# Reading a nanobody interface with a phage connector protein

The target is a phage gp6-like head-tail connector protein from an unclassified Aureimonas, possibly just one domain of it. The site combines a helical surface with neighbouring loops, and the binder is a 114-residue nanobody.

Target sequence: MAPSVADLKAQLTIEHDEDDALLAGKITAATGYMLDYTGRDEIPKGERAASAYREAILLTAAHLYTHRGDGSEIVDIPATARRLVAAYYDWPI

Starting nanobody: QVQLQESGGGLVQAGGSLRLSCAASGSILSKAIVGWYRQAPGKQREFVAISFRESANYAGSVKGRFTISRDNAKNTVYLQMNSLEPEDTAVYYCNVARRLRAYWGQGTQVTVSA

The two are predicted to dock like this:
Amino acid sequence: MAPSVADLKAQLTIEHDEDDALLAGKITAATGYMLDYTGRDEIPKGERAASAYREAILLTAAHLYTHRGDGSEIVDIPATARRLVAAYYDWPI
Amino acid sequence: QVQLQESGGGLVQAGGSLRLSCAASGSILSKAIVGWYRQAPGKQREFVAISFRESANYAGSVKGRFTISRDNAKNTVYLQMNSLEPEDTAVYYCNVARRLRAYWGQGTQVTVSA
């Protein structure tokens, strides 16, 4: 289950609603980045995978929000987020 | 490497519509994160729309008026802009991210006259 905007706001200690659309966009981006990182089309089934991706997405979305550089050419994923989902790599054959 | 080319900008009266296109030089879009950003004179580039799979998110100022979409067969991202306002005047940039690399177009000018 992907994190909500409310979850992300709680982590970032945001108490206003002015950035809700931006935060939703960061969650969308982070979801795509984590699936891209693991080479998968969808989050694997199971509570462990769901929890790992949820936390990785939250960490990545928070990072993207706090390091906003419009026009950035490099997708930066925190090492902690990468470690959470490392076991779920879909290795190419 | 992937190159992006925006088109479809121009001059339009308030209340009008435009459809922006962003053609990618590689077959990249089917699993990509796609988006649109804009930059008005003297302002920083701002988020407009982003999409991944079935999800799309919009800046509050454009929600309900703008729609992001893509056509994977044509390898093209679109931004349908309806009910345009003078405040939408900006250079619009296409963004595509895939395999942890982000690609940007050169931008297309949209000018909305009162």

Numbering runs sequentially along each chain rather than following an antibody scheme. All structures here are computed, and the effect of each swap is inferred from how a model rates the interface, not measured.

At the start, the nanobody's CDR2 lies across the target's helical stretch from A24 to L35, CDR1 touches that stretch and target D41, and CDR3 meets target D36 and the loop around E73. Each variant is built on the current lead and compared with it. Swaps always name nanobody residues.

## The helical face and the loop beside it

F52L+R101K is expected to reduce affinity sharply. In CDR2, F52 rests against target T31, G32 and L35, while R101 in CDR3 only grazes target E73 and V75. The variant has no reliable placement on the target. Leucine may cover the helix less well than a flat ring, but the two swaps cannot be separated, and neither is kept.

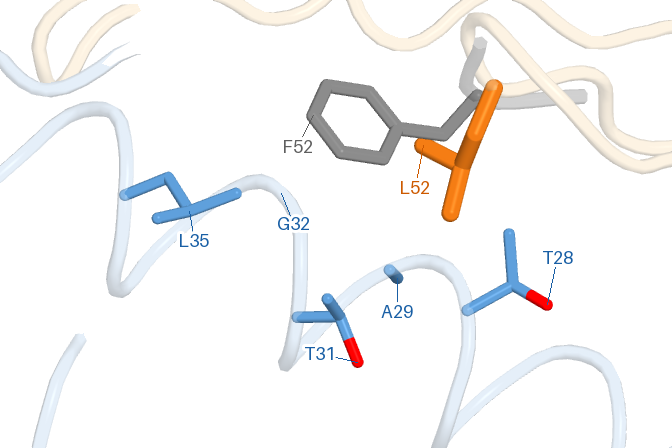
F52L near target T31, G32 and L35, with the variant laid onto the earlier pose, the old side chain gray, the new one orange and target residues blue. These views use one predicted model apiece and draw its polar contacts as dashes; a bond that most other predictions lack is treated as absent in the text.

F52Y+A102H is expected to enhance affinity. Y52 covers the same target residues as phenylalanine did. In CDR3, H102 keeps alanine's backbone hydrogen bond and contact with target E73, and also reaches V75. That extra coverage may help, though the credit belongs to the pair. This variant becomes the current lead.

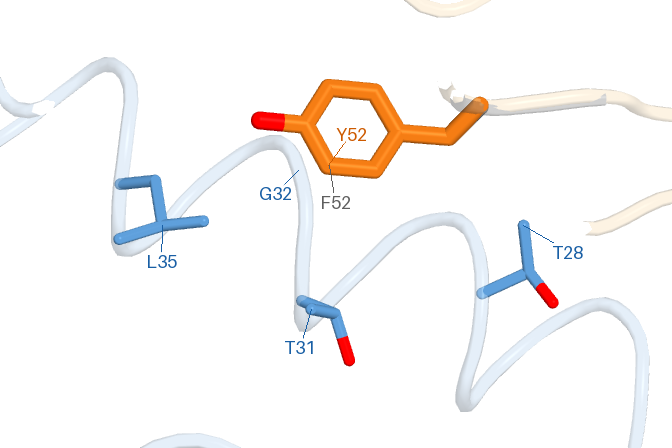
F52Y beside target T28, T31, G32 and L35.

With A59K, expected affinity falls steeply. The CDR2 alanine only brushes target A21, yet with lysine the model cannot settle on a complex. A long, charged side chain may be hard to accommodate at this edge, though so faint a contact explains little. A59 stays.

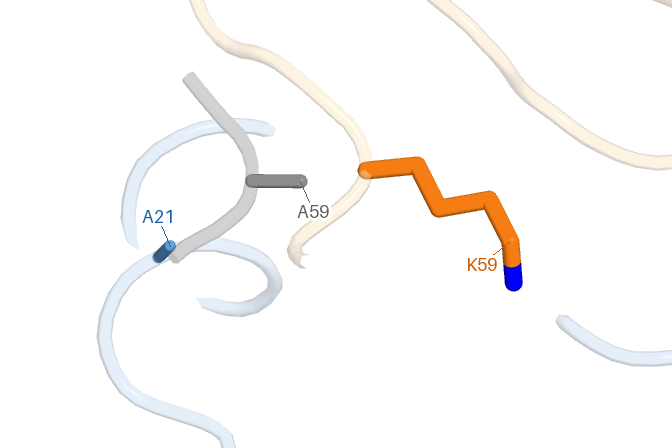
A59K beside target A21.

R99F, in CDR3, is expected to enhance affinity and joins the current lead. Both residues hydrogen-bond to target D36 through their backbone, so that bond does not require arginine. The contact changes lie nearby: nanobody L100 gains target D36 and loses V75, while H102 gains target Y33. The ring may help CDR3 settle differently against the helix.

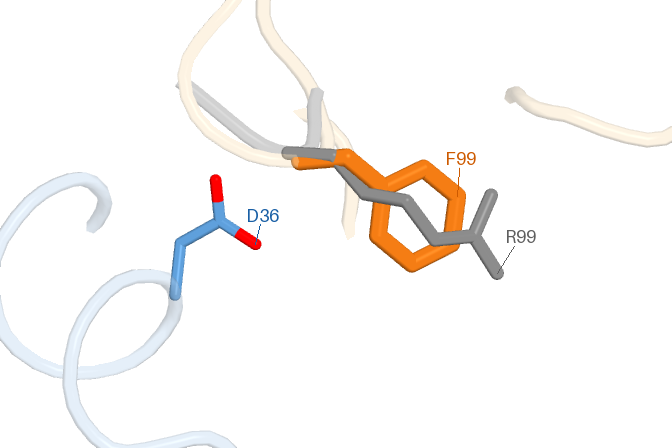
R99F beside target D36.

## Around target Y33

For I33V+F99Y+H102A, the expectation is a large reduction in affinity. In the current lead, CDR1's I33 touches target G32 and Y33, F99 bonds to D36, and H102 contacts Y33, E73 and V75. The variant trims two side chains and adds a hydroxyl to the third, and no dependable complex emerges. Lost coverage is a plausible cause, but no single swap can be blamed. The set is dropped.

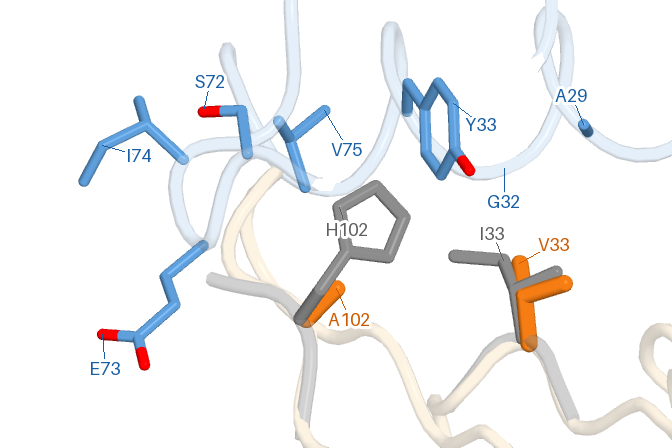
H102A and I33V near target G32, Y33, E73 and V75, with the variant laid onto the earlier pose.

I33V+A56I+A97T is expected to enhance affinity. V33 retains the contacts with target G32 and Y33, so valine is tolerated in this company. Position 56 in CDR2 has no steady target contact before or after. In CDR3, A97 only skims target Y33 and V75, whereas the larger, branched T97 sits against Y33.

Elsewhere, nanobody S55 gains target T28, L100 regains V75, and H102 loses Y33. A closer fit at the tyrosine may contribute, but the swaps are not isolated. All three enter the current lead.

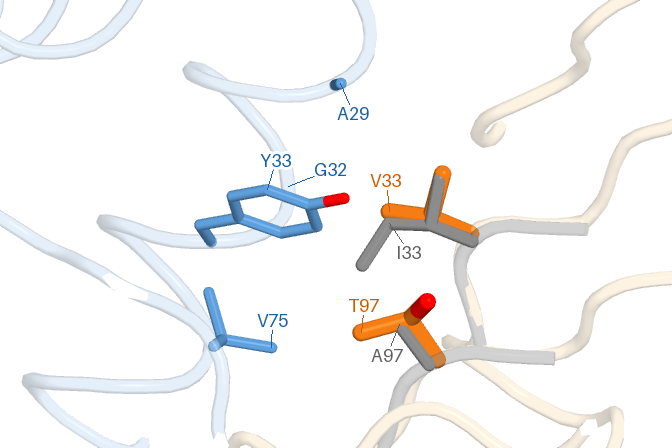
I33V and A97T near target A29, G32, Y33 and V75.

A large drop in affinity is expected from N57L+T97V. In CDR2, N57 lies against target A24 and G25 and hydrogen-bonds to T28, a bond that leucine's side chain cannot make. Valine resembles T97 in shape but brings no hydroxyl to the contact with target Y33. Both swaps remove polar groups, and the model finds no convincing fit. Neither is kept.

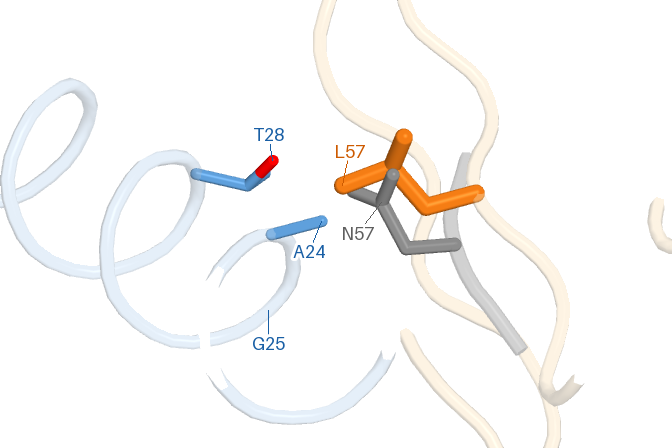
N57L beside target A24, G25 and T28.

## The CDR2 and CDR3 contact surfaces

R53Y is expected to reduce affinity greatly. R53, in CDR2, hydrogen-bonds to the backbone of target D41, and with tyrosine the binding geometry becomes uncertain. A rigid, neutral ring is probably a poor substitute for a long, positive hydrogen-bond donor beside this acidic residue. Arginine stays.

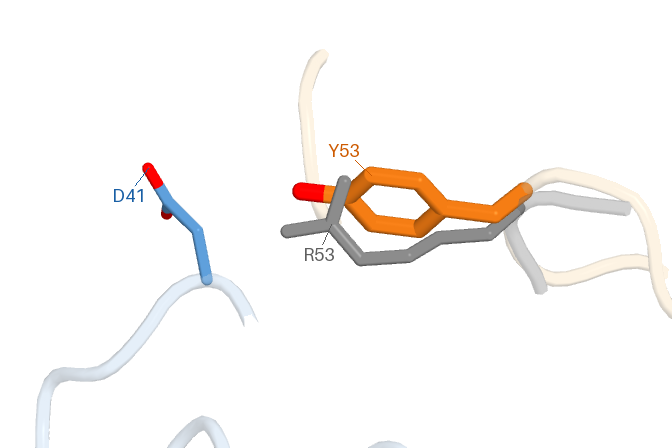
R53Y near target D41, with the variant laid onto the earlier pose.

Expected affinity drops sharply with Y52F+L100E, which yields no trustworthy complex and is discarded. Y52 covers target T31, G32 and L35, as phenylalanine did in the starting design. L100, in CDR3, nestles against target D36, Y37 and V75, with backbone hydrogen bonds to D36 and V75. Glutamate would put a negative charge into partly greasy surroundings next to an aspartate. That makes L100E the likelier culprit, although the lost hydroxyl at 52 may also matter.

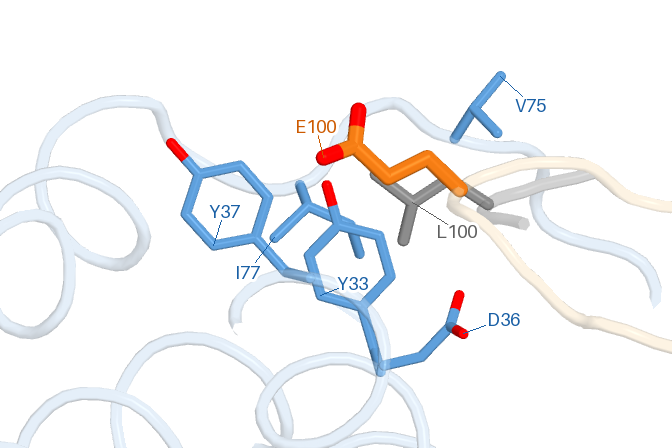
L100E among target Y33, D36, Y37, V75 and I77.

R53S is expected to cause a large reduction in affinity. Serine makes no steady target contact, so the bond to the D41 backbone disappears. The nanobody also shifts, and F99 loses a contact it has with target W91 in the current lead. Since both a small polar residue and an aromatic one fall short, arginine's reach and charge probably help hold the orientation. R53 is retained.

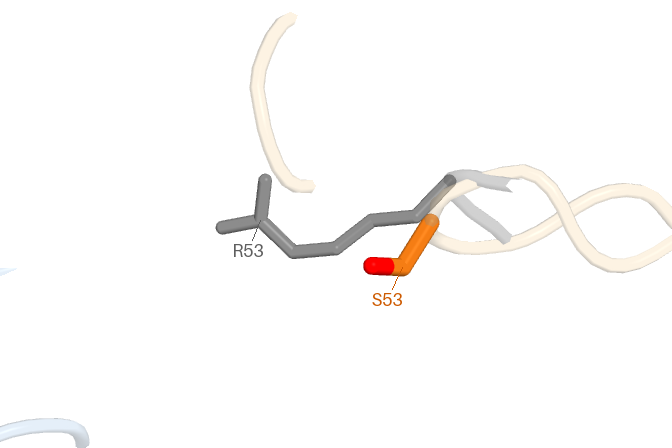
R53S, with the old binder laid onto the new pose and no target residue close enough to be drawn.

Y52H brings a steep fall in expected affinity and is not adopted. Tyrosine spans target T31, G32 and L35, whereas histidine leaves the nanobody without a clear docking position. Glycine has no side chain, so G32 offers a flat patch of helix. A six-membered ring probably covers it better than the smaller, more polar imidazole.

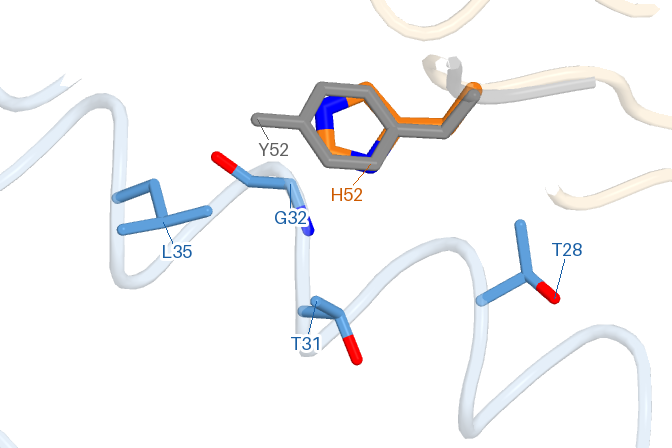
Y52H near target T28, T31, G32 and L35, with the variant laid onto the earlier pose.

I50A, also in CDR2, is expected to reduce affinity severely. Isoleucine fits against target G25, T28 and A29, and the alanine variant cannot be placed with confidence. These small target residues probably leave a space that the nanobody must fill, and a methyl group is too short. I50 stays.

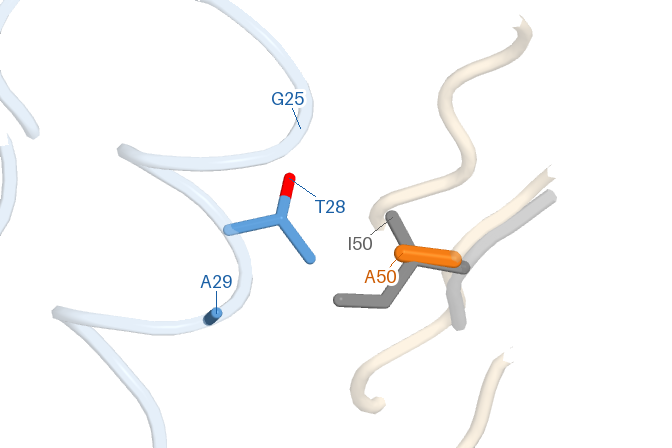
I50A facing target G25, T28 and A29.

## CDR3 and its neighbours

With R98I+R101Y, a major reduction in affinity is expected. In the current lead, R98 forms a salt bridge with target D36, while R101 forms one with E73 and leans against I74. Both replacements are neutral, and no credible complex remains. Charge pairing probably matters here, but the variant does not show which arginine matters more. Both are retained.

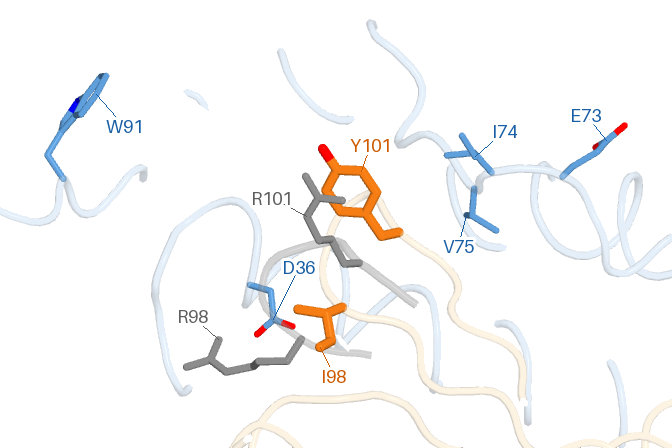
R101Y and R98I near target D36, E73, I74, V75 and W91.

T97V alone is expected to leave affinity essentially unchanged, and the current lead keeps threonine. Valine touches target Y33 just as threonine does, suggesting that the hydroxyl is dispensable. This also points to N57L as the main problem in N57L+T97V, plausibly through the lost hydrogen bond to target T28.

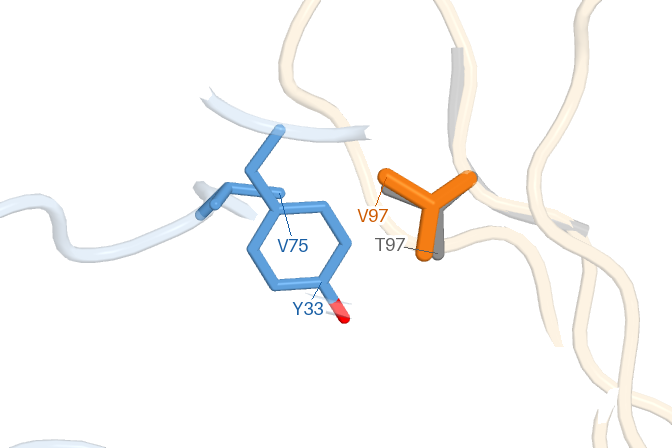
T97V beside target Y33 and V75.

H102S is expected to reduce affinity, so histidine stays. Serine preserves the backbone bond with target E73 but gives up the ring's packing against E73 and V75. Nanobody L100 loses its packing with target D36 and R101 loses I74, while V33 gains A29 and L100 gains Y33. The backbone bond alone apparently does not seat this loop as well.

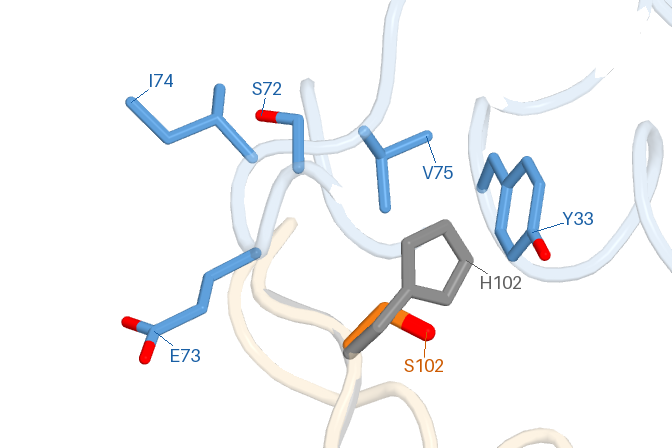
H102S near target Y33, E73, I74 and V75.

I50Y+Y52D+R98K is expected to reduce affinity drastically, and it gives no well-defined complex. Tyrosine may crowd the space I50 fills at target G25, T28 and A29. Aspartate replaces the ring over T31, G32 and L35 with a small charged group. Lysine keeps the charge that R98 pairs with D36 but alters its geometry. Any of these could contribute, and none is kept.

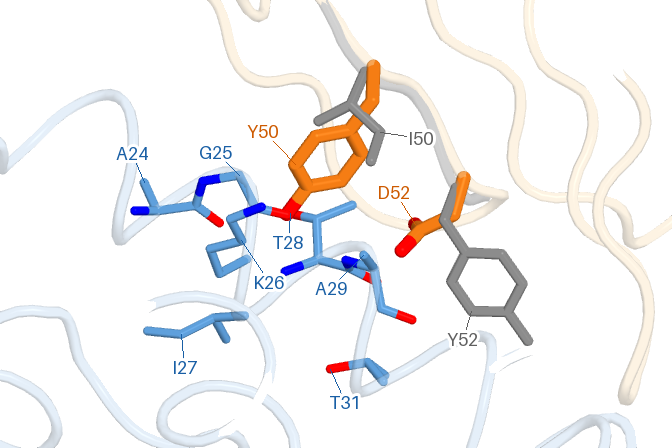
Y52D and I50Y near target G25, T28, A29 and T31, with the variant laid onto the earlier pose.

## The resulting interface

The best design overall carries I33V+F52Y+A56I+A97T+R99F+A102H. It is expected to have much higher affinity than the start, and its interface is predicted with confidence.

Final nanobody: QVQLQESGGGLVQAGGSLRLSCAASGSILSKAVVGWYRQAPGKQREFVAISYRESINYAGSVKGRFTISRDNAKNTVYLQMNSLEPEDTAVYYCNVTRFLRHYWGQGTQVTVSA

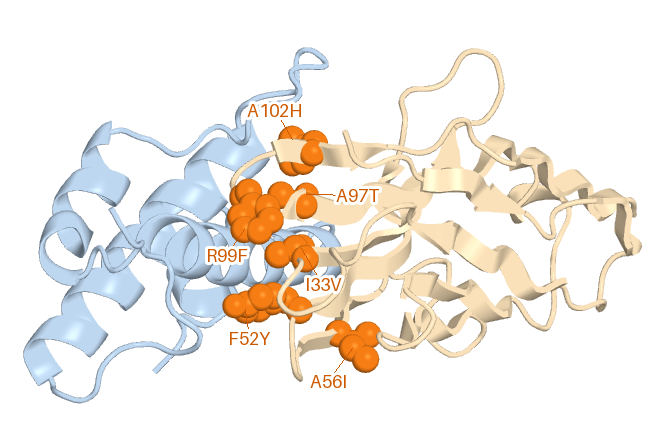
The whole final complex, with the target pale blue, the nanobody pale orange and side chains that differ from the start as orange spheres.

## What this target wants

Along the helix, the predictions favor isoleucine at nanobody position 50 against target G25, T28 and A29, and a broad ring at 52, tyrosine in the best design, over G32 and L35. They also favor N57 bonding to T28 and R53 reaching the D41 backbone. At 97, either threonine or valine suits target Y33.

In CDR3, they favor phenylalanine over arginine at 99, near target W91, and histidine over serine at 102, against E73 and V75. Variants with several swaps suggest keeping L100 hydrophobic and retaining R98 and R101 opposite target D36 and E73.

The predictions disfavor alanine at 50, histidine at 52, serine or tyrosine at 53, lysine at 59 and, less directly, leucine at 57 and glutamate at 100. Overall, they favor a binder that fills the shallow helical surface with well-sized side chains and meets the surrounding acidic residues with positive ones.